Side-chain swaps in a minibinder against a DOMON-like protein

The target was a DOMON-like domain-containing protein from Alphaproteobacteria, possibly one domain of a longer chain. Its site was a stretch of strand and the neighbouring loops. All structures and binding effects described here were computed, and none was measured.

Target sequence: MEARTAPAPSAVLQPHPGAGETPAAGVEVHIERDGLLLWLRFVVRGEVERIAWPAATAPGRADDLWRHTCFEAFVSTDDGYVEYNLSPSNQWASYRFNGPRIGMRAADEVATVEGLDGAGDMMALEARIALPPGAKRLGLSAVIEGADGAMSYWALAHPSAKPDFHHPDSFVLDLP

Starting 64-residue minibinder: MERIGFLQFLDDGEQYDVDVYRDDDGRIVVDVRRGDRRYRFEADDPDDVTIAYLKDVVYRHLRR

Co-folded model of the target and the binder:
Amino acid sequence: MEARTAPAPSAVLQPHPGAGETPAAGVEVHIERDGLLLWLRFVVRGEVERIAWPAATAPGRADDLWRHTCFEAFVSTDDGYVEYNLSPSNQWASYRFNGPRIGMRAADEVATVEGLDGAGDMMALEARIALPPGAKRLGLSAVIEGADGAMSYWALAHPSAKPDFHHPDSFVLDLP
Amino acid sequence: MERIGFLQFLDDGEQYDVDVYRDDDGRIVVDVRRGDRRYRFEADDPDDVTIAYLKDVVYRHLRR
């Protein structure tokens, strides 16, 4: 399924140290910019058969996707940030904030979950997100739900003792 | 026959499911589906079975 020599990932997510055991051994992300779109490929390695993967359904906007296995991006702007939630179910959401969880409302920026693939100990989700005007920095995270219901939280950085993907210190990447 | 990989993707609002198998002779069998429609074939070289290749098969056999 993959090319003979896989490209190096753009980012590696770290599990929050407060999480218990998880079937995921690693989460890597590949990132490419195409104008006002950002392509993302989240690659999960490990005991992927022990991860709960939401079943594919009709694409569309939905809330509460993070309650199950879900991949996320945060794009900062001068006035706040946009959060994107990307589900293996083909559902997605985007929300605009004025600050950490402040002023939450549906964002105009859309996302498309493009597909899910897997082989061996790997599963990967591809998506594209529309970038807001004045996009500056990028945060990346994942919620991984085990088949037993256990949750782990993965992000570029974990500035708090509890998982907090909205913390601005976790938006550590410059957009390409 | 053993499933060695899969791909699920959306194209023009339609959901496609692809499974890749290795048969008892070591050949690679590819099964592409959209709803009730199906196309199954043997791949010549396992190294050529990429995501791009599989999407191209969809375009040639299941989009029209």
């Amino acid at each position: 399924m993959e090319a003979r020599t896989a490209p190096a990932p753009s980012a590696v997510l770290q599990p929050h140290p407060g999480a218990g055991e998880t079937p995921a051994a690693g989460v890597e992300v590949h990132i490419e910019r195409d104008g006002l779109l950002l392509w993302l490929r989240f690659v999960v390695r490990g005991e992927v058969e022990r991860i709960a993967w939401p079943a594919a359904t009709a694409p569309g906007r939905a809330d509460d996707l993070w309650r199950h296995t879900c991949f996320e991006a945060f794009v900062s702007t001068d006035d706040g940030y946009v959060e994107y939630n990307l589900s293996p179910s083909n559902q997605w959401a985007s929300y605009r904030f004025n600050g950490p969880r402040i002023g939450m409302r549906a964002a105009d920026e859309v996302a498309t979950v493009e597909g899910l693939d897997g082989a061996g100990d790997m599963m990967a989700l591809e998506a594209r997100i529309a970038l807001p005007p004045g996009a500056k920095r990028l945060g990346l995270s994942a919620v991984i739900e085990g088949a037993d219901g256990a949750m782990s939280y993965w992000a570029l950085a974990h500035p708090s003792a509890k998982p907090d993907f909205h913390h601005p210190d976790s938006f550590v990447l410059d957009l390409p | 026959m053993e499933r060695i990989g899969f791909l699920q993707f959306l194209d023009d609002g339609e959901q496609y499911d692809v499974d890749v198998y290795r048969d008892d002779d070591g050949r690679i069998v590819v099964d592409v589906r959209r709803g009730d429609r199906r196309y199954r074939f043997e791949a010549d070289d396992p190294d050529d079975v990429t995501i791009a290749y599989l999407k191209d098969v969809v375009y040639r056999h299941l989009r029209r």

The binder's first strand paired with the target through backbone hydrogen bonds, from binder Phe6, Gln8 and Leu10 to target Gly118, Leu116 and Glu114, respectively. Each mutant was made from the best design so far, the parent, and compared with it.

Predicted binding under F6A/Q8F/I51L was severely impaired. In the parent, Phe6 lay against target Leu116, Asp117, Gly118 and Met123, while Ile51 reached from the binder's helix to target Asp117. The mutant could not be placed reliably. Alanine presumably gave up the ring's packing, though the other swaps may have contributed.

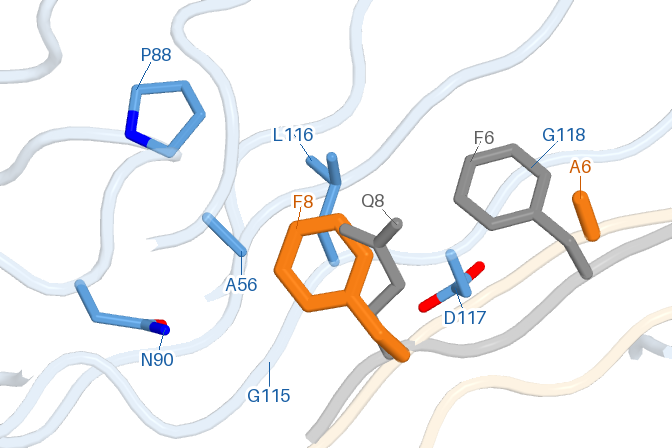
F6A/Q8F overlaid on the parent's pose near target Leu116, Asp117 and Gly118, with old side chains gray, new ones orange and target residues blue. Here and below, any dashes link polar atoms that lie close in one sampled model; a bond that most other predictions lack is treated as absent in the text.

The binder with F6E/Q8F/I51V was expected to bind far less avidly than the parent. Its position on the target was uncertain. Glutamate would put a charge beside the target's nonpolar Leu116 and Met123 and acidic Asp117, but Q8F, shared with the previous mutant, was also a suspect.

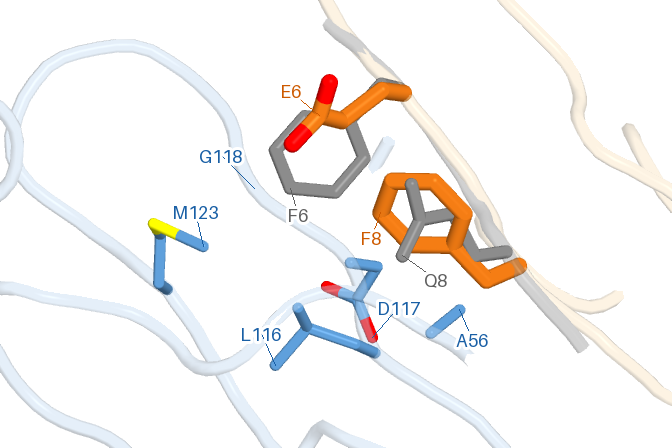
F6E/Q8F overlaid on the parent's pose near target Leu116, Asp117 and Met123.

Following F6W/F9R/I51L, the modelled complex was more stable, and this mutant became the parent. Trp6 kept the contacts of Phe6 with a larger ring. Where Phe9 had only grazed the target, Arg9 formed salt bridges with its Glu114 and Glu126. Leu51 added target Arg41 to its contact with Asp117, binder Val49 reached target Ala119, and binder Leu7 eased away from Asp117. No single swap could be credited.

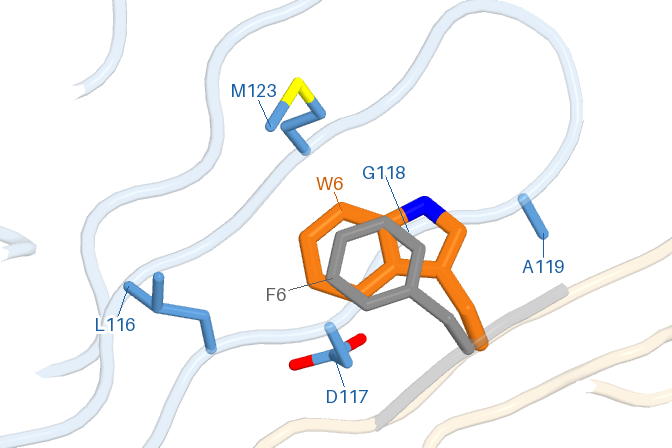
F6W beside target Leu116, Gly118 and Met123.

Applied to this parent, I4V/L7I/R9Q was predicted to be highly detrimental to binding. No dependable arrangement emerged. Binder Ile4 and Leu7 had made only glancing contact, so the loss of Arg9's salt bridges was one possible cause, although the branched replacements might also have disturbed the strand's packing.

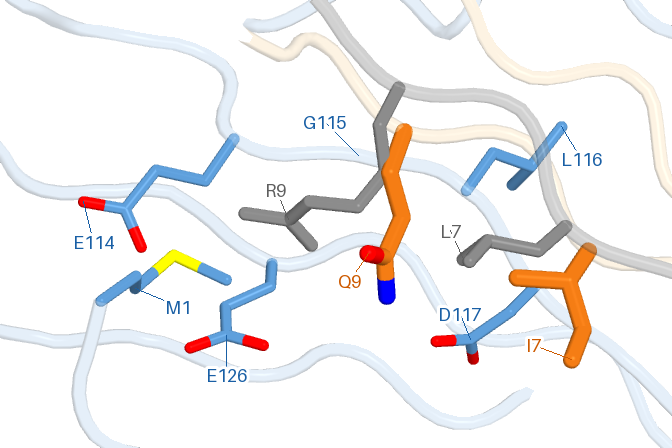
L7I/R9Q near target Glu114, Asp117 and Glu126.

Computed binding under I4W/G13V was greatly impaired. Binder Ile4 had just brushed target Ala119 and Gly120, and Gly13 had no lasting contact, so the contacts did not explain the unresolved complex. Valine may have strained a binder loop that relied on glycine's flexibility.

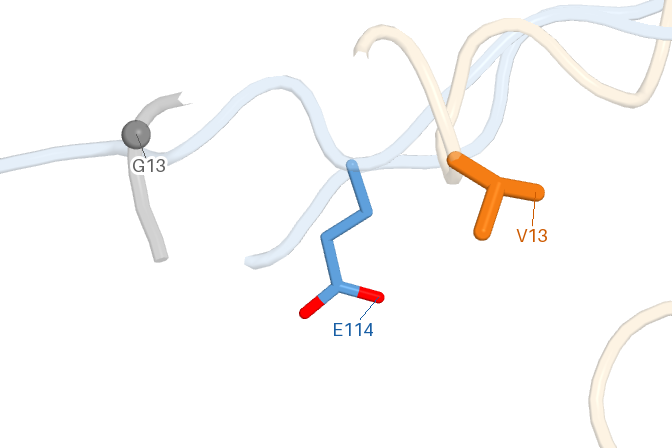
G13V overlaid on the parent's pose near target Glu114.

With L7F/L51F/K55M, the binder was predicted to bind much less avidly than the parent. It found no clear seat. Methionine could not keep binder Lys55's salt bridge to target Glu126, and phenylalanine may have been too bulky where Leu51 had met target Arg41 and Asp117.

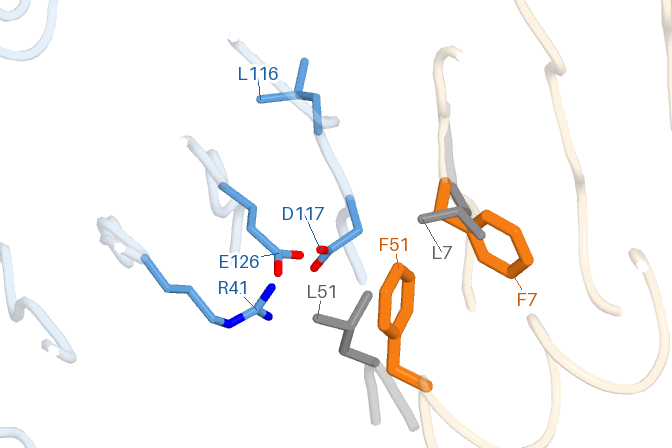
L7F/L51F near target Arg41, Asp117 and Glu126.

After L7E/L10Y, the predicted complex was far less stable. Binder Leu10 had rested on target Pro59 and Asn90, and Leu7 had sat close to target Asp117. The new contacts were uncertain, but repulsion between Glu7 and that aspartate was plausible, as was a poor fit for tyrosine.

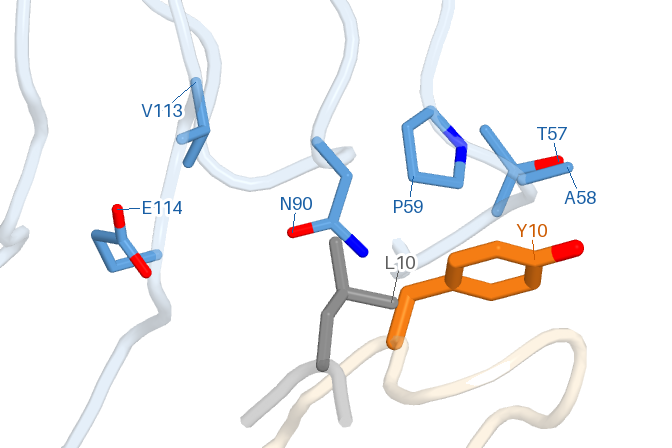
L10Y beside target Pro59, Asn90 and Glu114.

I4A/L10F was predicted to be detrimental to binding. Phe10 kept target Pro59 but lost Asn90 and the backbone bond to Glu114, while Ala4 remained peripheral. Binder Arg9 traded its salt bridge with target Glu114 for packing on Gly115 and a hydrogen bond to the Leu116 backbone. Binder Val49 left target Ala119.

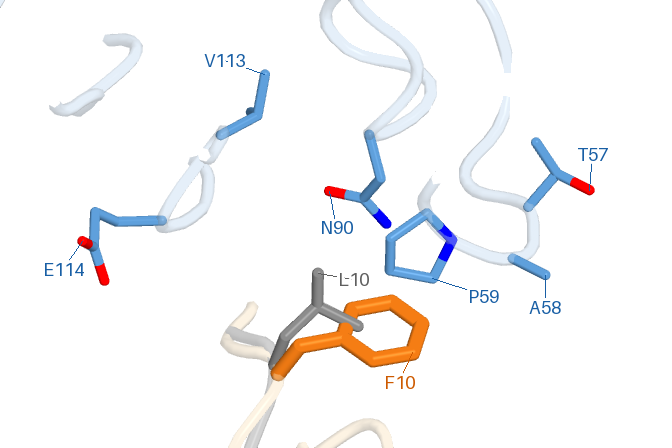
L10F among target Thr57, Pro59, Asn90 and Val113.

Predicted binding under G5R/L10F was improved, and both swaps were carried forward. Arg5 lay against target Ala119, which glycine had scarcely reached. Phe10 again kept only target Pro59, and binder Gln15, Val49 and Leu51 lost contact with target Asn90, Ala119 and Arg41, respectively. Since the previous mutant shared L10F, the difference appeared to lie in gaining Arg5, keeping Ile4, or both.

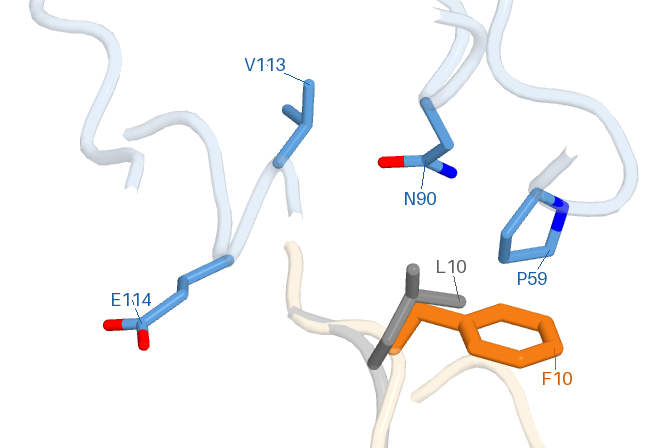
L10F beside target Pro59, Asn90, Val113 and Glu114.

The binder carrying W6F/L51I/Y53D was expected to bind far less avidly than the parent. Its docking was unresolved. Phe6 and Ile51 had both been accommodated in the starting design, which cast suspicion on Y53D. Tyr53 had no steady partner on the target, so aspartate may have acted by destabilising the binder's helix.

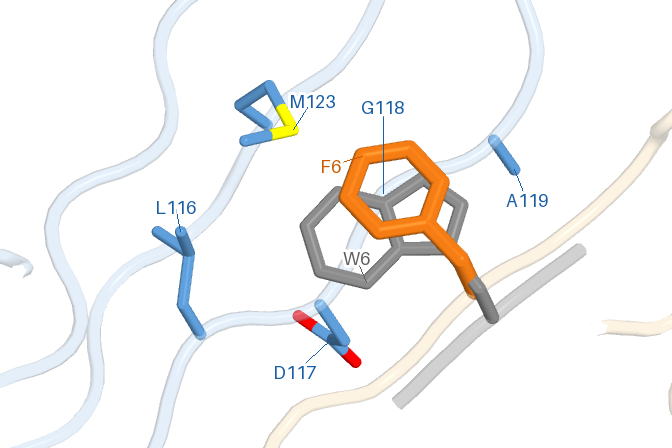
W6F near target Leu116, Gly118 and Met123.

Following Q8W/L51I/K55R, the computed complex was much less stable. No trustworthy contacts replaced those of binder Gln8 with target Leu116, Leu51 with Asp117, or Lys55 with Glu126. The helix swaps were chemically conservative, so crowding of the paired strands by tryptophan was a reasonable guess.

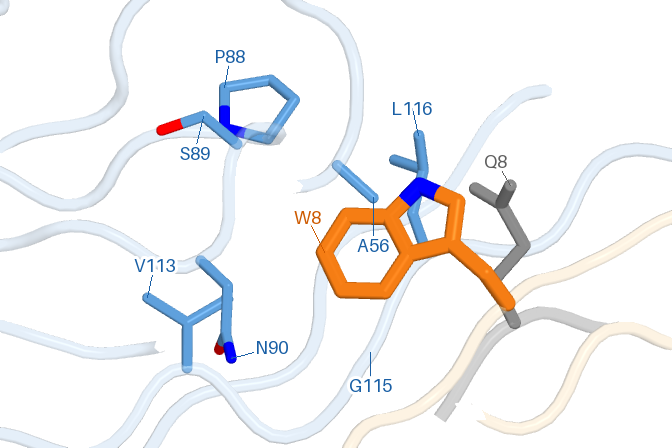
Q8W near target Ala56, Pro88, Asn90 and Leu116.

Applied to the same parent, W6E/E42Y was predicted to harm binding severely. The mutant had no well-defined placement. Binder Glu42 had made no persistent target contact, so the likelier cause was replacing the ring that covered target Leu116 and Met123 with an acid.

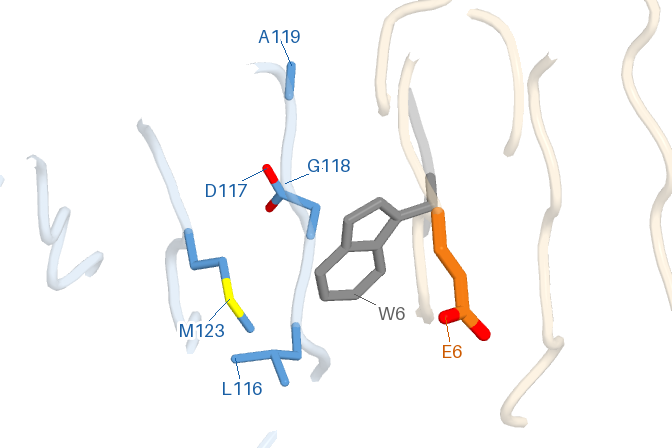
W6E overlaid on the parent's pose beside target Leu116, Asp117 and Met123.

Modelled binding under I4V/Q8M/L51Y was sharply impaired. Tyrosine may have crowded the spot where binder Leu51 had met target Asp117, echoing the mutant containing L51F. With the geometry uncertain and the strand also altered, the cause remained open.

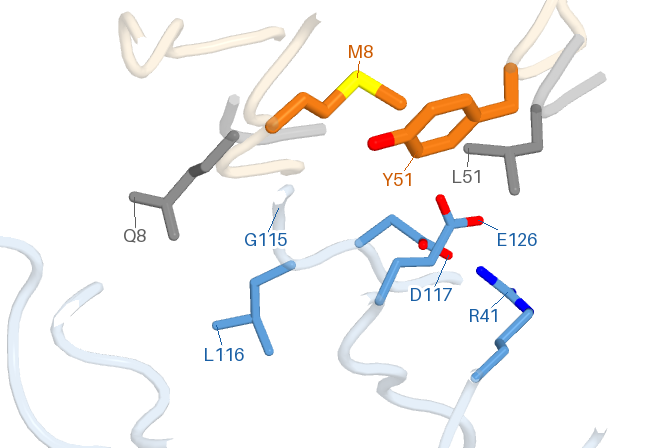
Q8M/L51Y overlaid on the parent's pose near target Arg41, Leu116 and Asp117.

The binder with R9V/L51I was expected to bind far more avidly than the parent, and replaced it. Val9 gave up arginine's salt bridges and only skimmed target Glu114 and Gly115. Whereas Leu51 had touched target Asp117, Ile51 settled onto Glu114, Gly115, Leu116 and Glu126. Binder Arg5 gained a salt bridge to target Asp117, Gln8 packed against target Leu116, and Phe10 shifted from target Pro59 to Ala56. Binder Trp6 left Asp117, and Lys55 lost its bridge to target Glu126.

A small, strand-favoring valine may have let the helix close onto surface that arginine had occupied. L51I had also appeared in poorly faring mutants that kept Arg9, which fitted this reading without proving it.

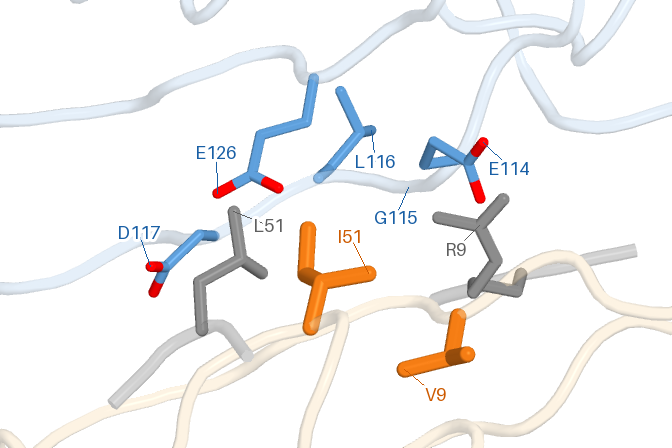
R9V/L51I near target Glu114, Leu116 and Glu126, with the old binder overlaid on the new pose.

After V9P/F10L, the predicted complex was far less stable. Phe10 had packed against target Ala56, Asn90, Val113, Glu114 and Gly115 and hydrogen-bonded to the Glu114 backbone. Neither new residue held a contact, and binder Arg5 came near the like-charged target Arg41. Leucine had served at position 10 earlier, so proline, which lacks a backbone NH and distorts strands, was the likelier cause.

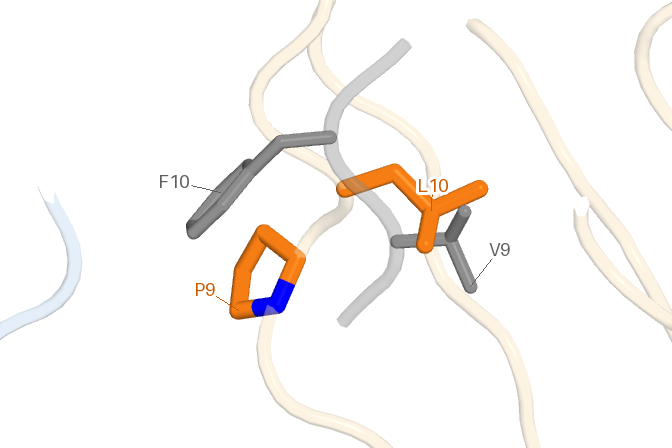
V9P/F10L with the old binder overlaid on the new pose and no target residue near enough to draw.

L7V/I51T was predicted to be strongly detrimental to binding. The complex could not be modelled with confidence. Valine shortened the side chain that had touched target Asp117, and the smaller, polar threonine probably weakened the helix's packing across target Gly115 and Leu116.

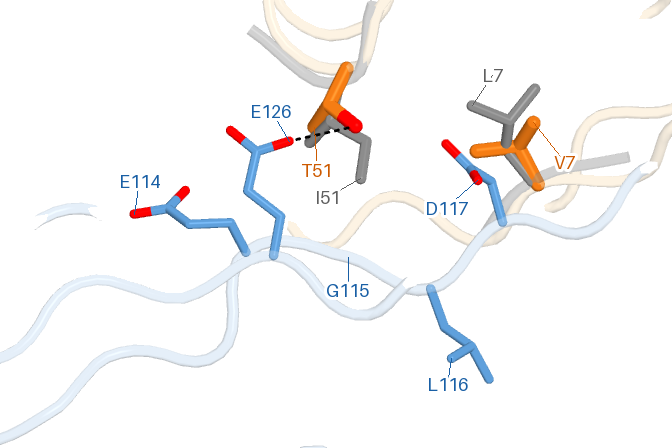
L7V/I51T near target Gly115, Leu116, Asp117 and Glu126.

The best design overall carried G5R/F6W/F9V/L10F, with position 51 back at its original isoleucine. Its interface was confidently modelled, and it was predicted to bind far better than the start.

Final sequence: MERIRWLQVFDDGEQYDVDVYRDDDGRIVVDVRRGDRRYRFEADDPDDVTIAYLKDVVYRHLRR

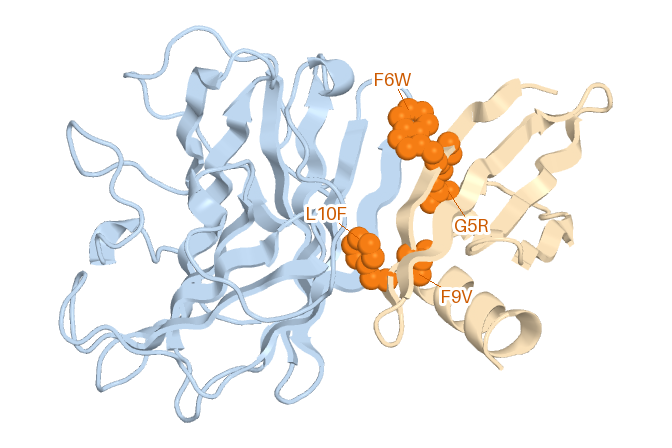
The final complex, with the target pale blue, the binder pale orange and side chains that differ from the start as orange spheres.

The predictions favored a binder strand whose positions 6, 8 and 10 paired with the backbone of target Gly118, Leu116 and Glu114. Along it, the preferred combination had arginine at 5 for target Asp117, a large aromatic at 6 against target Met123, leucine at 7, glutamine at 8, a compact valine at 9, and phenylalanine at 10 by target Ala56 and Asn90. From the helix, a medium-sized aliphatic residue at 51 covered the target strand, while Lys55 paired with target Glu114 despite the nearby Arg128. Close packing appeared to matter more than salt bridges from position 9.

The predictions disfavored mutants with alanine at binder position 6, acids at 6 or 7, aromatics at 8, proline at 9, or aromatic or polar residues at 51. Because every swap came with others, these preferences applied most securely to the combinations tried.